User: The target is the chaperone modulatory protein CbpM from Rhodospirillales.

Target sequence: MIGIEVVVGQLSGLTRQDLERWISNQWVRPDIDDGTYVFREIDFARVRLIQELRDELLVNEEALPVVLLLLDQLYDQRRKMRELCDALRRTAPDDLRRKLAQHLVQSAL

Starting nanobody, numbered sequentially along the chain: QVQLVESGGGLVQPGGSLRLSCAASGFTLFLLEINWVRQPPGKGLEWVSGIDMVYGETTYADSVEGRFTIIRDNDKKMVYLQMTSLKTEDTAVYYCAREAWYARIDGRYDGDVEGQGTQVTVSS

Backbone model:
Amino acid sequence: MIGIEVVVGQLSGLTRQDLERWISNQWVRPDIDDGTYVFREIDFARVRLIQELRDELLVNEEALPVVLLLLDQLYDQRRKMRELCDALRRTAPDDLRRKLAQHLVQSAL
Amino acid sequence: QVQLVESGGGLVQPGGSLRLSCAASGFTLFLLEINWVRQPPGKGLEWVSGIDMVYGETTYADSVEGRFTIIRDNDKKMVYLQMTSLKTEDTAVYYCAREAWYARIDGRYDGDVEGQGTQVTVSS
């Protein structure tokens, strides 16, 4: 777990002002411990994603929340699919598992 | 287009270690995961490990869990497979691939591989 100064120091091109704005917009949601922000690895990865969208793909400020919402939905759906696959691995007969995996191969973006 | 290039294979003794690299280039926005798959001699492709490229969640085939570690470096657009306690049955050509979340159902990989792969040979 790391503080906001460490996050800003580790990501070239990121200002504290930008990161505080992203937190205010709820695009990244670090914990607060004793009045200071605490970033878990998941929070740090989120900051990287927002920075990549802004700086490499030039997504403007108005579009960022839309893109983030769509990506969150995609990740949530993919996580649910992984959980279903894990459940099938544990419980389904071998021939059904093979058939299901073959049907799902076309689910990549 | 995303392009994935494997490297780092070699000859190693049983119990040894080796680190494979997967370099990603091109348009990576929808690169949601990277997976290692392998093809043992005379066999089809099997799924080894996967990593979520945004939040870093990792998964492993039962046969390698505890011995292999998948690691990402988003700044360099690299994914690594750190292999330890290698066994002769780990001998295979290793490839990195994009989407393989479905492969965890039965451990087989039915998608395409695009790179030439990197050979890992575990032999006395």

Expert: All structures and outcomes here come from comparing computed predictions, not from measurements.

User: The binder's Tyr102 rests against target Leu104 and Val105. What verdict would you give Y102F?

Expert: Neutral; predicted binding is flat. Phe102 keeps target Val105 but loses Leu104, suggesting that the hydroxyl is dispensable. The starting design remains the reference, meaning the best so far.

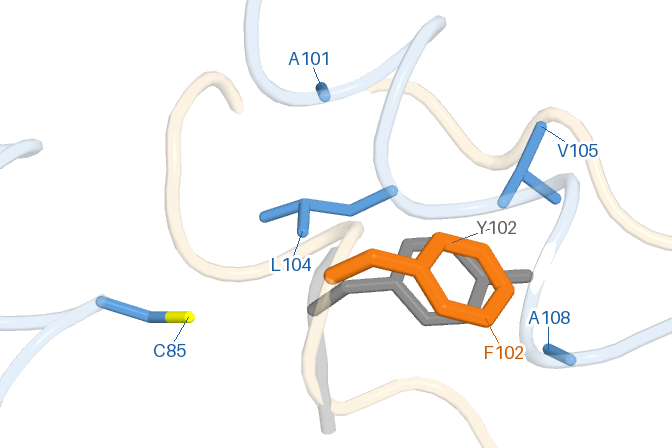
Y102F beside target Leu104 and Val105, with the old side chain gray, the new one orange and target residues blue. These views use one predicted model apiece and draw its polar contacts as dashes; only those that persist from model to model count as bonds in the text.

User: Binder Arg104 touches target Arg82 and Cys85, forms a salt bridge with Asp86 and makes a backbone hydrogen bond to Arg89. Is changing it along with Tyr102, as Y102M/R104T, favourable or unfavourable?

Expert: Unfavourable, by prediction. Met102 touches only target Leu104, and Thr104 keeps only the backbone bond. Losing the salt bridge may matter, but either substitution could be responsible.

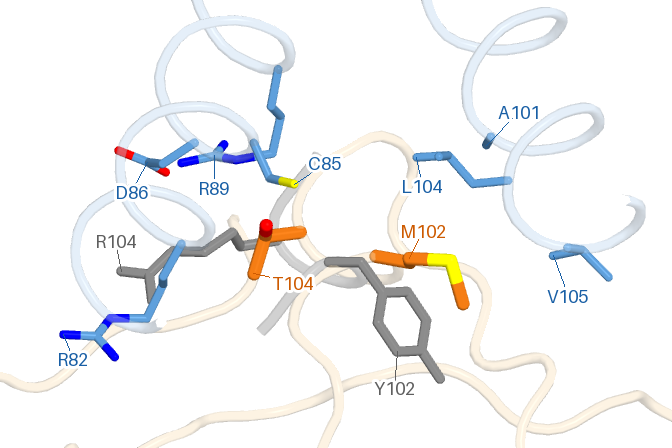
Y102M/R104T with target Arg82, Asp86, Arg89 and Leu104.

User: Binder Thr28 grazes target Glu52, and binder Val54 lies against target Tyr75. Would you expect T28P/V54I to bind less well than the reference?

Expert: No, it is predicted to bind better and becomes the reference. Pro28 has no stable contact, and Ile54 only brushes target Ala45 and Leu49. However, binder Phe30 gains target Leu53 and Leu57, and binder Leu31 gains a backbone hydrogen bond to target Arg78. The benefit may be indirect, with the loop settling differently despite some lost contacts.

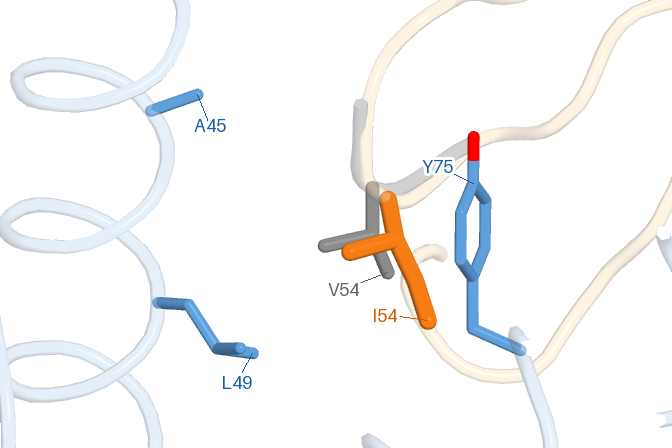
V54I near target Ala45, Leu49 and Tyr75.

User: Binder Tyr55 contacts target Ile42, Ala45 and Tyr75 and hydrogen-bonds to Arg46. Binder Tyr102 now meets target Leu104, Val105 and Ala108. Is Y55W/Y102L likely to strengthen predicted binding?

Expert: No, it is predicted to weaken it. Trp55 lies against target Ala45, Arg46 and Tyr75 without the hydrogen bond, while Leu102 misses target Ala108. Binder Phe30 also loses hydrophobic contacts, so several losses could contribute.

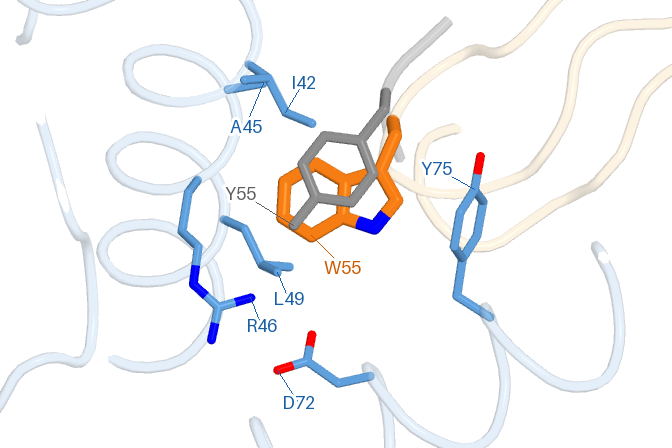
Y55W among target Ile42, Ala45, Arg46 and Tyr75.

User: True or false: replacing that same binder tyrosine through Y55I would cost some predicted binding.

Expert: True, modelled binding drops. Ile55 keeps only target Tyr75. Tyrosine probably suits this site because its ring spans the helical surface while its hydroxyl offers a hydrogen bond.

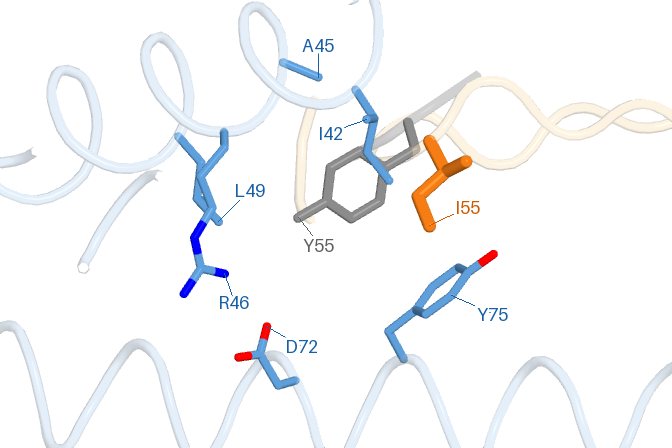
Y55I with target Ile42, Arg46 and Tyr75.

User: Would Y102L alone, at the binder's contact with target Leu104, Val105 and Ala108, help or hurt?

Expert: It hurts, in the prediction. Leu102 retains target Leu104 and Val105 but not Ala108, and binder Tyr55 loses its hydrogen bond. Neighbouring binder residues also lose packing, so leucine's branched shape may disturb how the loop sits.

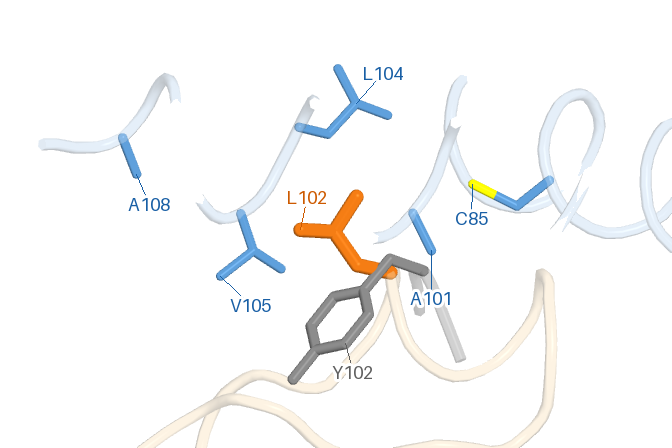
Y102L beside target Leu104, Val105 and Ala108.

User: Binder Ile105 nestles among target Cys85, Leu88, Arg97 and Ala101, while binder Arg104 pairs with target Asp86. What is your verdict on R104W/I105Y?

Expert: Strongly unfavourable; predicted binding falls sharply. The mutant cannot be placed reliably on the target, so its contacts are unknown. Two bulky aromatics may crowd this site, but their effects cannot be separated.

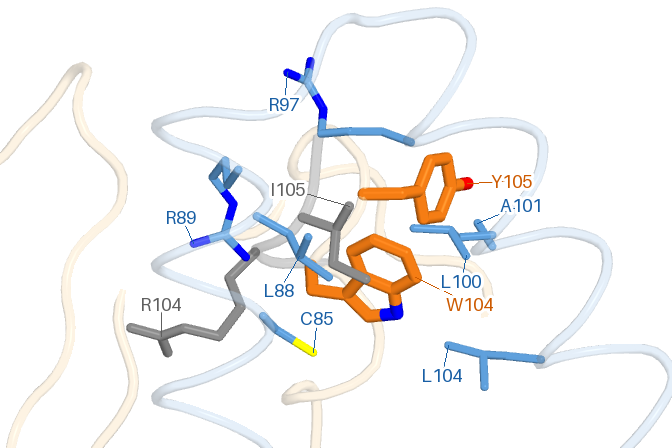
R104W/I105Y with target Cys85, Leu88, Arg89 and Arg97.

User: Binder Asp110 forms a salt bridge with target Arg98 and touches Val105. State whether changing it together with binder Ile105, as I105Q/D110I, is favourable or unfavourable.

Expert: Unfavourable, by a large predicted margin. No trustworthy bound arrangement emerges. Putting a polar group in a largely hydrophobic site and removing a charge pair are both plausible causes.

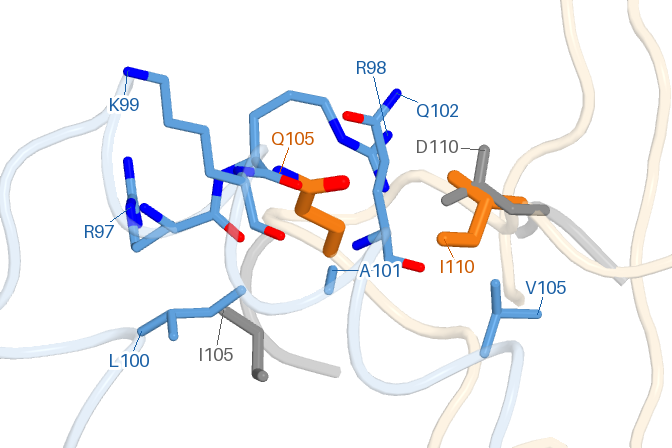
I105Q/D110I laid onto the earlier design's pose, near target Arg97, Arg98, Ala101 and Val105.

User: Binder Arg108 lies against target Arg98, which is also positive. Would R108K be expected to bind less well than the reference?

Expert: No, it is predicted to bind about as well, and is not kept. Lys108 preserves both the contact and the like-charge proximity, which probably explains the small effect.

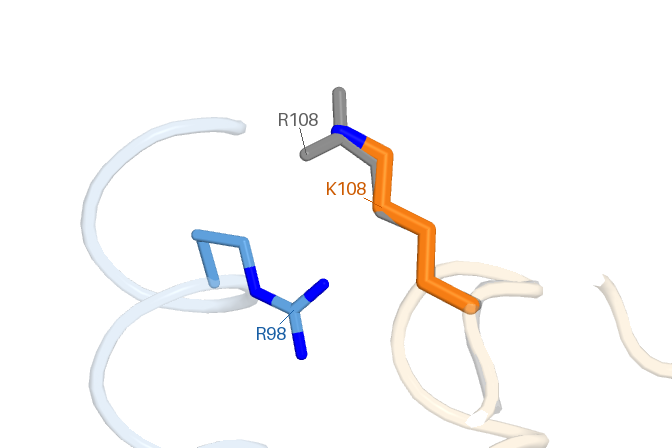
R108K next to target Arg98.

User: Binder Leu32 skims target Arg78, and binder Asp106 packs against target Arg98 in a salt bridge. Is L32F/D106L likely to strengthen modelled binding?

Expert: No, weaker binding is predicted. Phe32 still hardly reaches target Arg78, and Leu106 trades the salt bridge for contact with target Ala101. Binder Trp101 also loses packing. The trade may be a poor one, though neither substitution is tested alone.

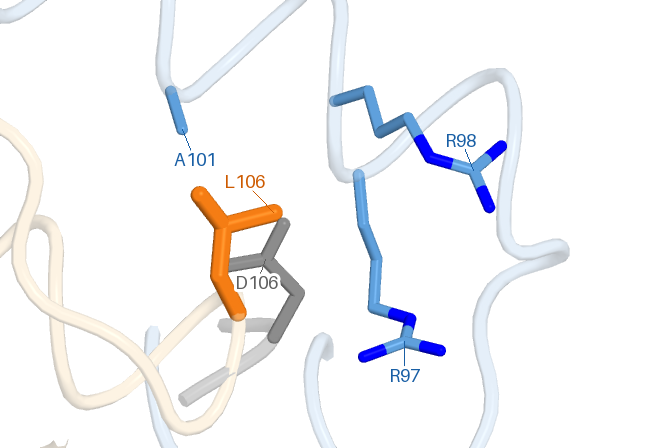
D106L near target Arg97, Arg98 and Ala101.

User: True or false: R104G, at the binder arginine that meets target Arg82, Cys85 and Asp86, would cost predicted binding.

Expert: True, computed binding falls. Gly104 keeps the backbone bond to target Arg89 but loses the packing and salt bridge. The arginine side chain therefore seems useful, although glycine's flexibility could add to the loss.

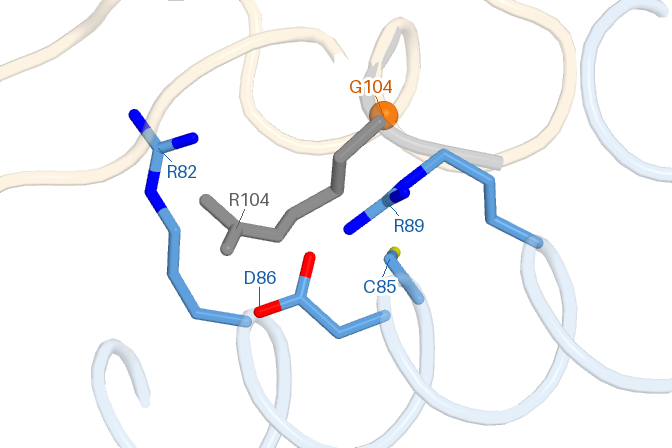
R104G with target Arg82, Cys85, Asp86 and Arg89.

User: Binder Glu57 hydrogen-bonds to target Tyr75 and forms a salt bridge with Arg82. Would E57D help or hurt?

Expert: It is predicted to help, and this mutant becomes the reference. Asp57 keeps both interactions and also presses against target Tyr75. The shorter side chain probably holds the same charge in a snugger fit.

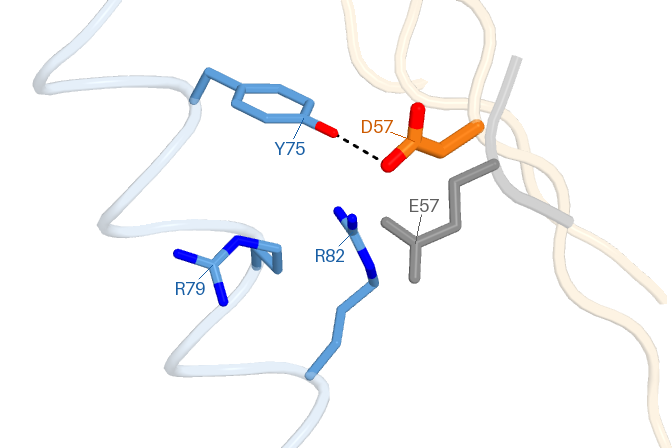
E57D beside target Tyr75, Arg79 and Arg82.

User: Binder Trp101 covers target Met81, Cys85 and Leu104, while binder Tyr109 has no lasting contact. What verdict would you give W101Y/Y109S?

Expert: Favourable; predicted binding rises, and both substitutions join the reference. Tyr101 sits on target Met81, Arg82 and Cys85, while Ser109 also lacks a stable contact. The smaller ring may fit this helix better, but an indirect effect of Ser109 is possible too.

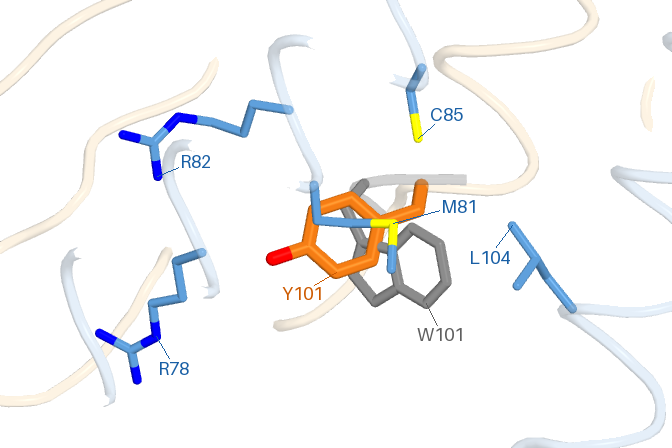
W101Y with target Met81, Arg82, Cys85 and Leu104.

User: Binder Asp57 engages target Tyr75 and Arg82, and binder Ile105 now touches target Cys85 and Arg97. Is D57V/I105Y favourable or unfavourable?

Expert: Very unfavourable in the prediction, with no dependable placement from which to read contacts. Valine cannot form the salt bridge, and tyrosine may be too large at binder position 105. Either or both could be responsible.

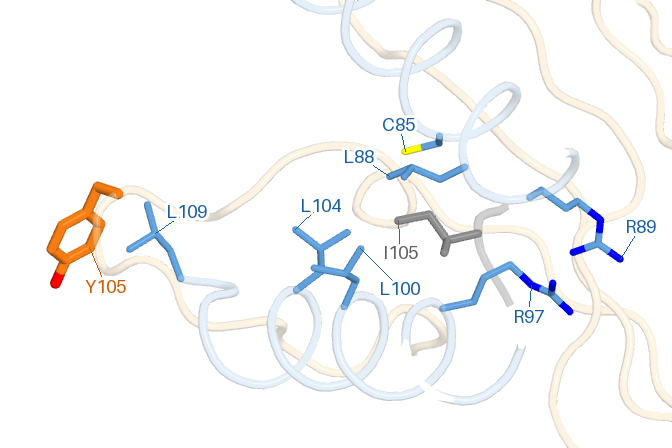
I105Y laid onto the earlier design's pose, near target Cys85, Leu88 and Arg97.

User: Binder Ile54 now rests on target Tyr75, and binder Tyr101 on target Met81, Arg82 and Cys85. Would you expect I54V/Y101W to bind less well than the reference?

Expert: Yes, less well by prediction. Both restored residues touch the same partners, so the contacts do not explain it. Since the binder keeps Pro28 and Ser109, at least one of Ile54 and Tyr101 appears to matter.

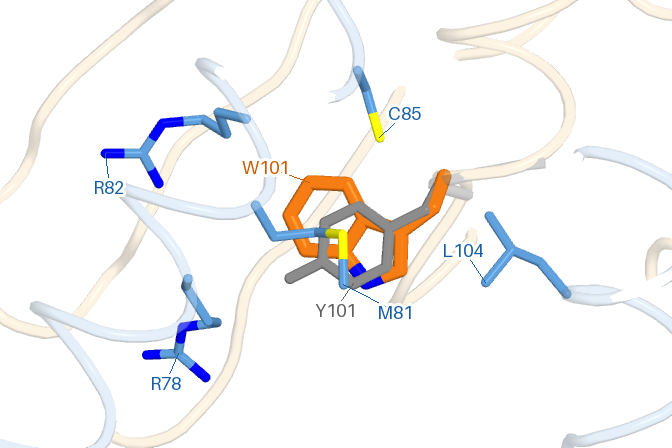
Y101W against target Met81, Arg82 and Cys85.

User: Binder Tyr102 now contacts target Ala101 and Val105. Is Y102D likely to strengthen predicted binding?

Expert: No, it is modelled as neutral, so the reference stands. Asp102 keeps both contacts, and binder Asp106 gains a salt bridge with target Arg97. A ring seems unnecessary here in this background, even though leucine fares worse in an earlier one.

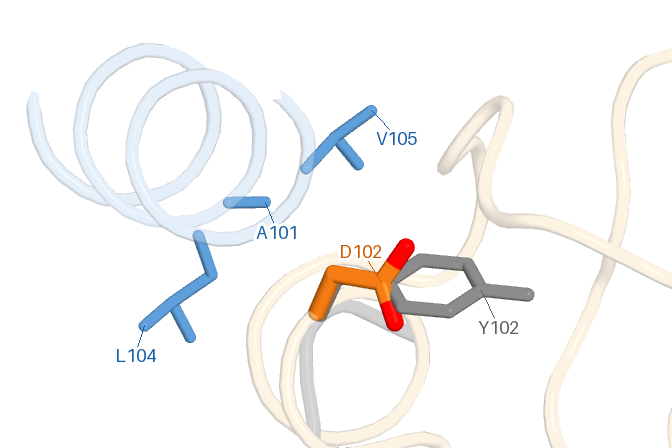
Y102D beside target Ala101, Leu104 and Val105.

User: Which design is best overall?

Expert: The T28P/V54I/E57D/W101Y/Y109S mutant, which has a confidently modelled interface and is predicted to bind far better than the start.

Its sequence: QVQLVESGGGLVQPGGSLRLSCAASGFPLFLLEINWVRQPPGKGLEWVSGIDMIYGDTTYADSVEGRFTIIRDNDKKMVYLQMTSLKTEDTAVYYCAREAYYARIDGRSDGDVEGQGTQVTVSS

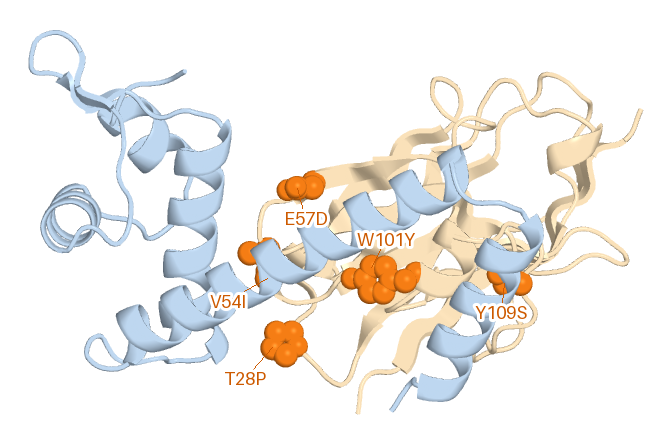
The whole final complex, with the target pale blue, the binder pale orange and side chains that differ from the start as orange spheres.

User: What does this target want from a binder?

Expert: The predictions favour close packing on its helices, supported by complementary charges. Binder Phe30 covers target Leu49, Leu53 and Leu57. Binder Tyr55 supplies a ring and hydrogen bonds to target Arg46 and Asp72. Proline at binder position 28 and isoleucine at 54 are favoured as a pair.

The target's Arg82 is met by the binder's acidic Glu33, Asp52 and Asp57, with the shorter acid preferred at 57. Around target Cys85, the predictions favour binder Tyr101, introduced together with Ser109, and a long, positive Arg104 that reaches target Asp86. Binder position 105 probably needs a compact hydrophobic residue such as isoleucine: every mutant changing it fares far worse, although each carries a second substitution.

On the binder, position 108 tolerates lysine, and 102 tolerates phenylalanine or aspartate in the backgrounds tried. The predictions argue against isoleucine at 55, leucine at 102 and glycine at 104. Less certainly, because the evidence comes from paired substitutions, they also discourage hydrophobic replacements for the aspartates at 57, 106 and 110.